# Editing a helical minibinder against a haloacid dehalogenase

Target, a haloacid dehalogenase from Methermicoccus shengliensis: MLERLEVMDEARERGLKLTREVVRLSSRAIRAAHTSHLDEAERMLARARKILDDIESTLSPHPMVYYAGFVHHAQQEYAEGCIFISLIKGERIPTPEELGVMDAAYLSGVADAVGELRRHILGLLAAGRIEHARTMLSVCEEIHHWLVQVDYPDAITMGLRRKTDVVAQLIDRTWSDVGAFMAARRIEEATKR

Starting binder, 90 residues: GAEELIERIRRLMARAASLMEIVRELIEDEEHRERFMRLLEVAYEPLEYILEGLEEGGDEYFRDYAEWTSELEALLQKLAALIEEVRRRQ

The predicted pose of the binder on its target:
Amino acid sequence: MLERLEVMDEARERGLKLTREVVRLSSRAIRAAHTSHLDEAERMLARARKILDDIESTLSPHPMVYYAGFVHHAQQEYAEGCIFISLIKGERIPTPEELGVMDAAYLSGVADAVGELRRHILGLLAAGRIEHARTMLSVCEEIHHWLVQVDYPDAITMGLRRKTDVVAQLIDRTWSDVGAFMAARRIEEATKR
Amino acid sequence: GAEELIERIRRLMARAASLMEIVRELIEDEEHRERFMRLLEVAYEPLEYILEGLEEGGDEYFRDYAEWTSELEALLQKLAALIEEVRRRQ
Repeated sequence: MLERLEVMDEARERGLKLTREVVRLSSRAIRAAHTSHLDEAERMLARARKILDDIESTLSPHPMVYYAGFVHHAQQEYAEGCIFISLIKGERIPTPEELGVMDAAYLSGVADAVGELRRHILGLLAAGRIEHARTMLSVCEEIHHWLVQVDYPDAITMGLRRKTDVVAQLIDRTWSDVGAFMAARRIEEATKR
Repeated sequence: GAEELIERIRRLMARAASLMEIVRELIEDEEHRERFMRLLEVAYEPLEYILEGLEEGGDEYFRDYAEWTSELEALLQKLAALIEEVRRRQ
């Protein structure tokens, strides 16, 4: 008994270290993408994928540890990064199977990626790229429409309903931001000679 | 370096907050007030994000952050001018 608990505790400690690194790489990849370093972002996520594979092999003998929650959080951050990069590149969103993550982590990652896409949209607005910003905002609306159709209890989706409501609020706020920029441009044009 | 840019960002965030106060107190039209507040927030949110990046990563992406900060500063200058023009005409 004590030897089995020690092996499990060692695996848990290793898993915690590995998941922290996945979260760190995924967070840094998102920031790299926001600063236009897409190749670097993709390399960071490729490294994160290899660490996720290591987590899966390390924790496969210990399902109570694997499903304790910290792996889900790391997978969620990884999925968010991958999805965000696909969106700003104008590419198809990868599936949960292609990412190799749990369904609930994937769904939360999709929702969280809209928050990052809003940040990207604000950058487009500040740069005067209003038409591009509107295109990306339409993508956010398509994602929200899809998320609303995921109609399952929070016990299965791990709190998706609240995240979907936040996405709706972000989209509404972002449309107001676009409108404010268009109005400001009209005022600026009217004051020119 | 990063420390000098952090100080610049904090000054820009303080300027944005000051302009928000001017909008609340001196812009009479409700639609103008709401629109200016949103535009000022659009400048403020990225400044916060850049500040976090510099505090966490030091010189990582320093040039990109400096360029982004300059764009946001230009936006704030335009907003200050538009706010004053609207205020003057009321």

The site was mostly helical. On the target, it included a polar patch around R28, R31, H34, T35, H37 and E40, an arginine-rich region with R118, R119 and R173, and a largely nonpolar surface around L122, A180, F181 and I187. The binder met it with helices 2 and 3 and the loop between them.

All structures and effects on binding here are a prediction model's guesses, presumably reasonable, and none was measured. Each candidate was built on, and compared with, the best design so far, called the working design. Edited residues always belong to the binder.

## 1. H32D, R38N, Y49F

On helix 2, H32 had no steady contact and R38 grazed target R173, S176, D177 and A180. Y49 lay against target R31, H34 and R119, with a backbone hydrogen bond to R31.

The candidate was predicted to bind better and became the working design. F49 kept the tyrosine's contacts, suggesting the hydroxyl was dispensable. N38 rested on target S176, D32 made no steady contact, and binder E41 gained a salt bridge to target R118. No single edit could be credited.

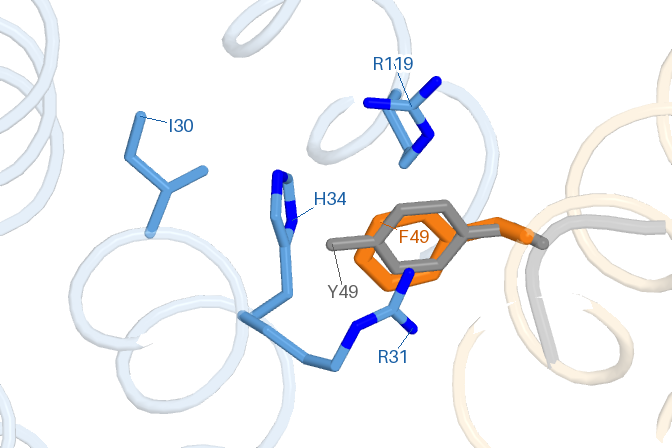
Y49F beside target R31, H34 and R119, with the old side chain gray, the new one orange and target residues blue. In every panel, a dashed line is a polar contact in that particular model; the text follows the consensus of the predictions, so the two can differ.

## 2. E41I, E45D, E56L

Helix 2 glutamates E41 and E45 each formed salt bridges with target R118 and R173, and E45 also touched L122. E56 brushed target R31.

These edits were expected to reduce affinity greatly. I41 and D45 only grazed the target, and L56 had no steady contact. Isoleucine has no charge and aspartate is one carbon shorter than glutamate, which probably cost the arginine pairings.

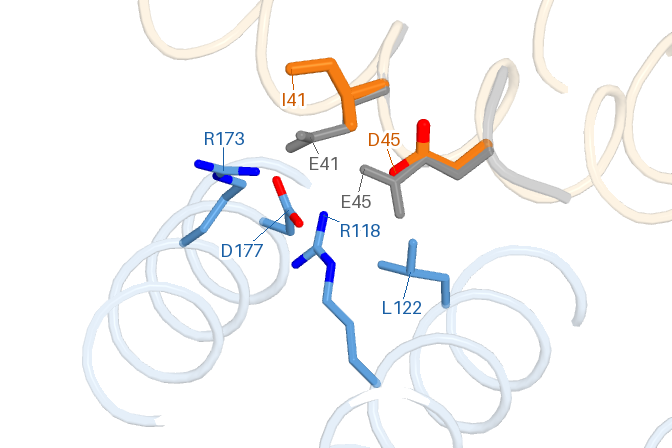
E45D and E41I near target R118, L122, R173 and D177.

## 3. L39V, F49L, K78Y

L39 sat against target A180, F181 and A184, and F49 against R31, H34 and R119. K78, on helix 3, barely reached target E188.

The calculation strongly disfavored this candidate and found no reliable pose. Valine's shorter reach or the loss of the flat ring at 49 may have weakened the packing.

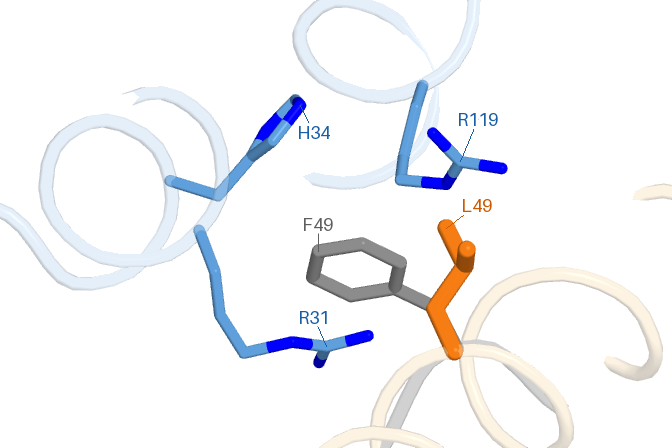
F49L laid onto the working design's pose, with target R31, H34 and R119.

## 4. E45D, E60Q, L72G

E45 bridged target R118 and R173. Loop residue E60 paired with target R28, close to the like-charged E40, and helix 3's L72 grazed target A126.

The result was a much poorer predicted binder. D45 touched only target L122, Q60 traded its salt bridge for a hydrogen bond to target E40, and G72 lost contact. The missing charge pairs were a plausible cause, and glycine may also have destabilized the helix.

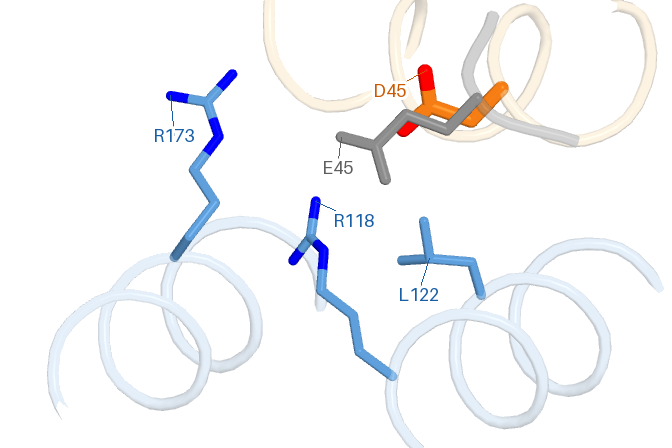
E45D with target R118, L122 and R173.

## 5. N38D, G53H, Y61D

N38 touched target S176, and G53 lay just within reach of target R31. In the loop, Y61 covered target A32, T35, H37 and E40, hydrogen-bonding to the last.

Predicted binding was far worse, and the binder's placement became uncertain. D61 would have removed a ring and brought a negative charge near target E40, although either companion edit could have contributed.

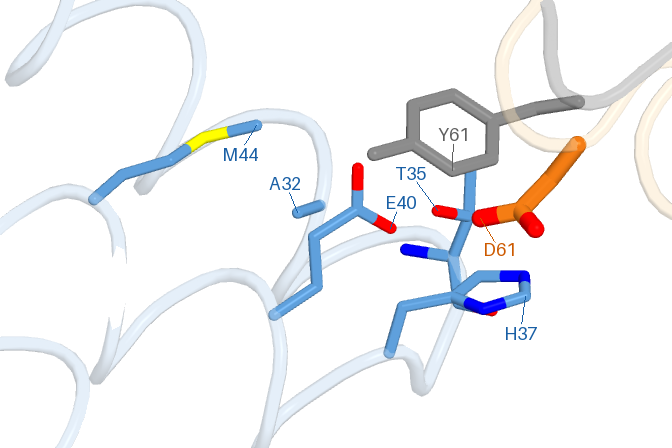
Y61D overlaid on the working design's pose, near target A32, T35, H37 and E40.

## 6. E45M, F49E, D64H

The edits replaced E45, partner of target R118 and R173, and F49, the ring beside target R31, H34 and R119. D64, on helix 3, touched target T35 and hydrogen-bonded to H37.

By the score, the candidate was far inferior, with no dependable pose. Methionine cannot form salt bridges and glutamate lacks a broad nonpolar face, so two anchors were probably lost together.

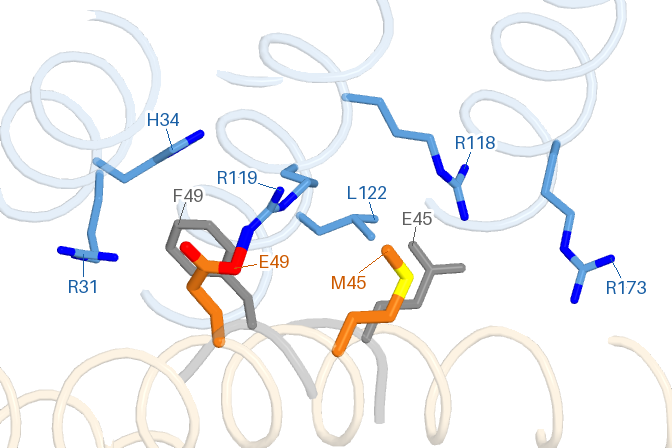
F49E and E45M with target R31, H34, R118, R119, L122 and R173.

## 7. W68F, E71D, L75F

Along helix 3, W68 grazed target H34, E71 grazed A127, and L75 nestled against A126 and F181.

This candidate was predicted to bind worse. F68 met target G123, but D71 lost contact and F75 kept only F181. A rigid ring may have fitted between target A126 and F181 less well than leucine.

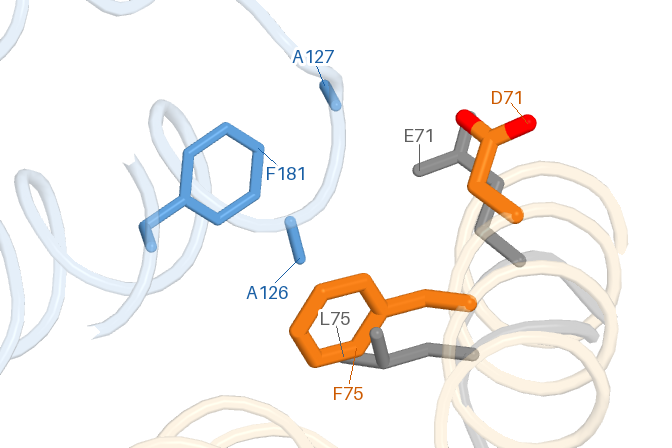
L75F and E71D near target A126, A127 and F181.

## 8. R35L, L39Y, E60D

R35 leaned on target A180 and A183, L39 on A180, F181 and A184, and E60 paired with R28.

Predicted affinity was essentially unchanged, and the edits were not kept. L35 retained both alanine contacts, suggesting that the arginine's charge mattered little. Y39 still met target F181 and A184, while D60 held the salt bridge farther from target E40.

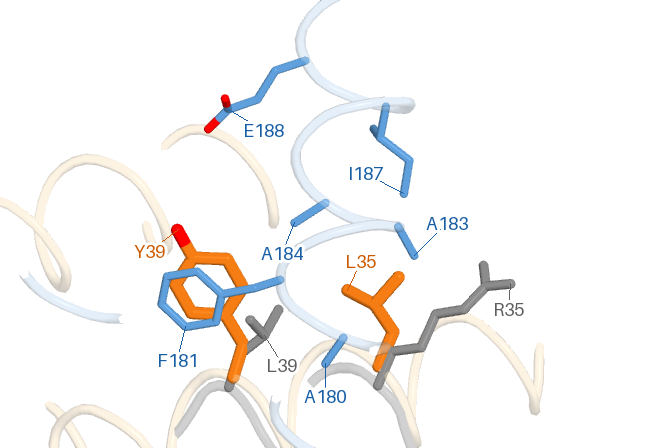
L39Y and R35L with target A180, F181, A183 and A184.

## 9. R35H, E56Q, Y65W

R35 touched target A180 and A183, and E56 skimmed R31. On helix 3, Y65 hydrogen-bonded to target R31 and rested on T35.

The calculation heavily disfavored the combination and could not place it with confidence. Tryptophan is bulkier and lacks tyrosine's hydroxyl, which might have disrupted the R31 contact, but the edits could not be separated.

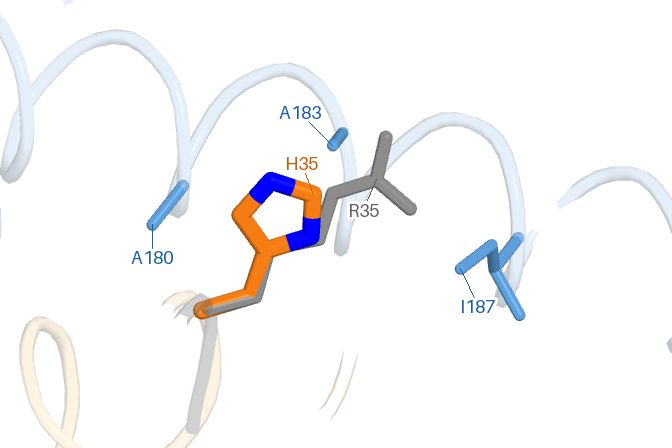
R35H laid onto the working design's pose, beside target A180, A183 and I187.

## 10. F49D, E52A, G53Y

All three positions faced target R31. E52 and G53 only brushed it, whereas F49 lay against it, H34 and R119.

A large loss of affinity was expected. D49 formed a salt bridge with target R119 but lost R31 and H34. Y53 leaned on R31, and A52 had no steady contact. The new charge pair apparently could not replace the ring's broad packing.

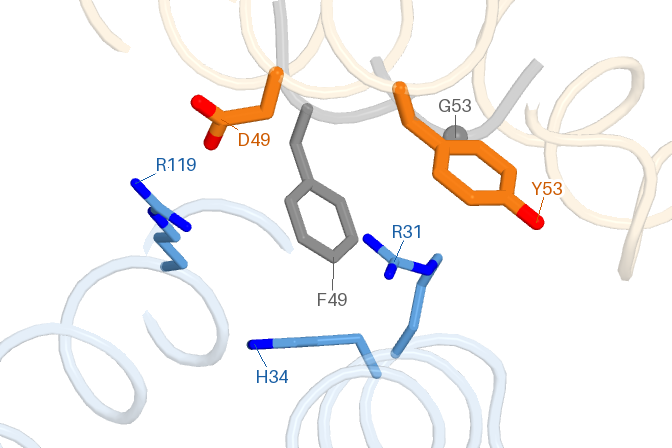
F49D and G53Y with target R31, H34 and R119.

## 11. E45R, E52P, Y65N

E45 paired with target R118 and R173, E52 grazed R31, and Y65 contacted R31 and T35.

This was a far poorer predicted binder, without a trustworthy pose. Each edit had a plausible cost: R45 would face positive charges, proline disrupts helices, and asparagine lacks tyrosine's reach.

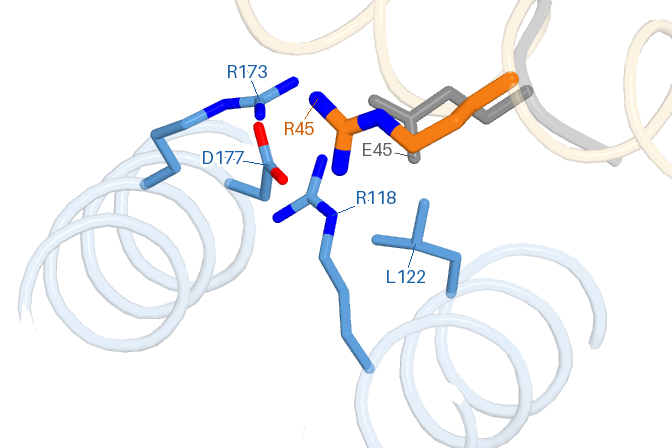
E45R overlaid on the working design's pose, near target R118, L122, R173 and D177.

## 12. E41Y, E45D, K78Q

E41 and E45 both bridged target R118 and R173, while K78 lightly touched target E188.

The candidate was inferior by the score. Y41 merely grazed target R118, and Q78 lost contact. D45 kept target L122 and found a salt bridge to R119, which seemingly did not make up for the original pairings.

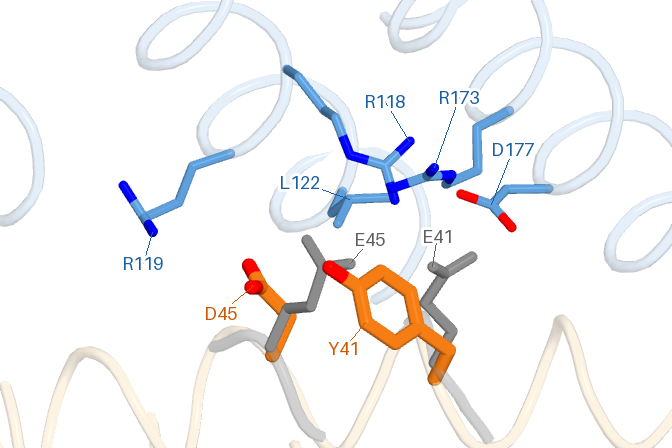
E45D and E41Y among target R118, R119, L122, R173 and D177.

## 13. R35T, P46I, Y61H

R35 rested on target A180 and A183, and P46, within helix 2, barely met target L122. Y61 covered target A32, T35, H37 and E40.

These edits were expected to enhance affinity greatly, and the candidate became the working design. I46 settled against target L122, as did binder V42. H61 kept a ring on the polar patch and hydrogen-bonded to both target T35 and E40. Binder T35 retained target A180.

Replacing proline plausibly steadied the helix while adding nonpolar contact, though no edit was tested alone. Binder E41 lost both salt bridges, so those were apparently not essential.

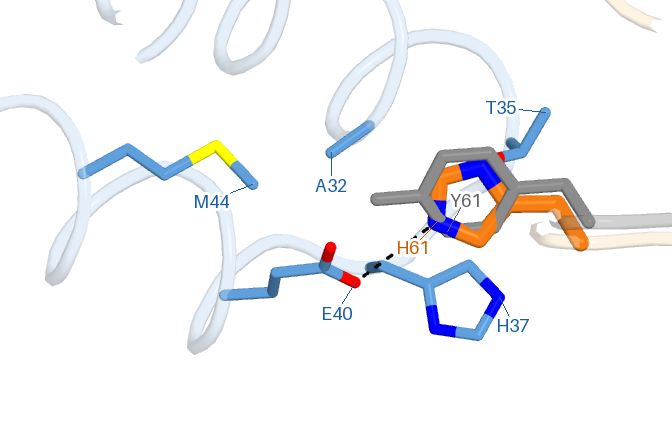
Y61H with target A32, T35, H37 and E40.

## 14. E45D, G53A, Y65K

E45 now bridged target R118 and touched L122. G53 grazed target R31, to which Y65 hydrogen-bonded.

The candidate was predicted to bind far worse, and no convincing pose emerged. Aspartate shortened the reach at 45, lysine would have brought a positive charge near target R31, and even alanine may have crowded position 53.

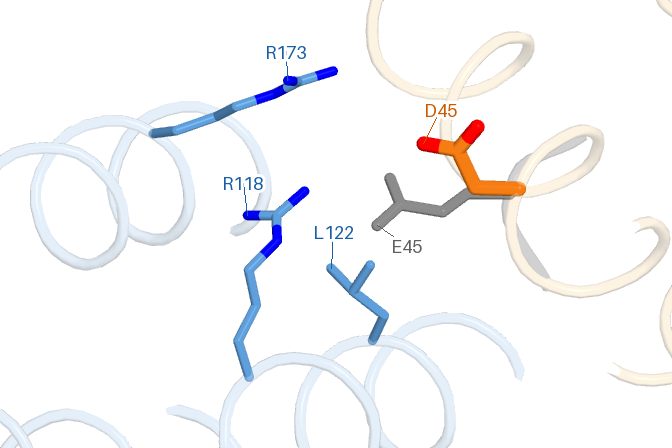
E45D laid onto the working design's pose, with target R118, L122 and R173.

## 15. N38Y, I46S, F49E

N38 touched target A180, I46 touched L122, and F49 lay against R31, H34 and R119.

The calculation disfavored this candidate, and its pose shifted. Y38 hydrogen-bonded to target R173 and D177 and packed against S176 and A180. However, S46 barely reached target L122 and E49 had no steady contact. The lost nonpolar packing probably outweighed the new bonds.

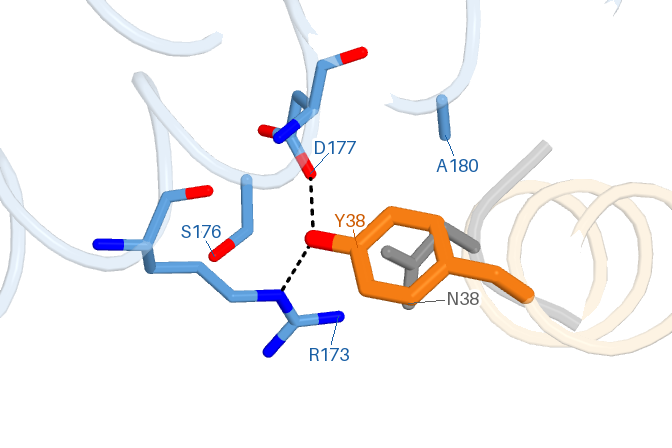
N38Y beside target R173, S176, D177 and A180.

## 16. E60D, D64F, L72F

E60 paired with target R28, D64 touched target T35 and hydrogen-bonded to H37, and L72 skimmed target A126.

The score was about level, so the working design stayed. D60 kept the salt bridge, F64 exchanged the hydrogen bond for packing on target T35 and S36, and F72 met A126. Binder L75 lost target A126 and E45 lost L122, so gains and losses may have cancelled.

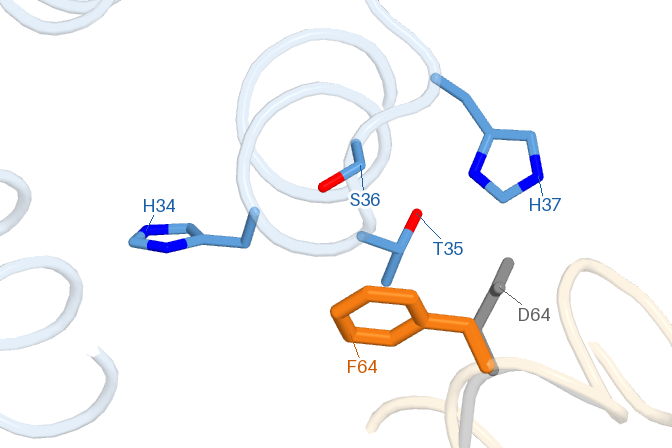
D64F with target H34, T35, S36 and H37.

## The resulting design

Candidate 13 was the best overall, carrying H32D, R35T, R38N, P46I, Y49F and Y61H. It was predicted to bind far better than the start, with a confidently modelled interface.

Final sequence: GAEELIERIRRLMARAASLMEIVRELIEDEEDRETFMNLLEVAYEILEFILEGLEEGGDEHFRDYAEWTSELEALLQKLAALIEEVRRRQ

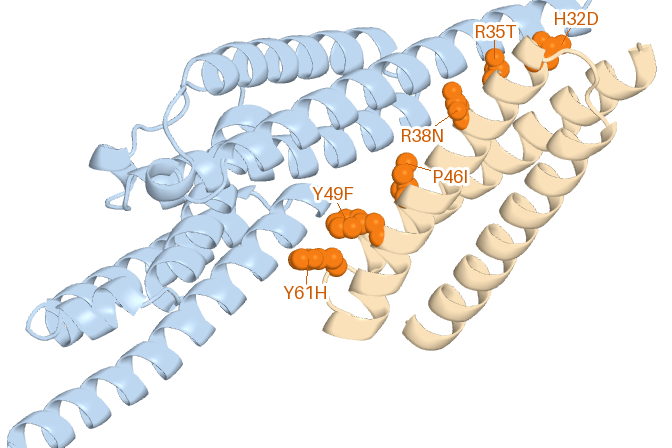
The final complex, with the target pale blue, the binder pale orange and side chains that differ from the start as orange spheres.

## What this target wants

Because edits came in groups, these preferences are inferences. The predictions favored nonpolar binder residues L39, V42, I46 and L75 over the target surface around L122, A180 and F181, with L82 reaching target I187. They favored an aromatic ring at binder 49 against target R31, H34 and R119, and a hydrogen-bonding ring at 61, with histidine in the best design.

Among charged contacts, they favored glutamate at binder 45, facing target R118, and either acidic residue at 60, facing target R28. Every candidate that replaced binder E45, G53 or Y65 fared worse in the calculation. The predictions also argued against proline within helix 2, and against trading the ring at 49 for leucine or an acid, even when a salt bridge appeared in return.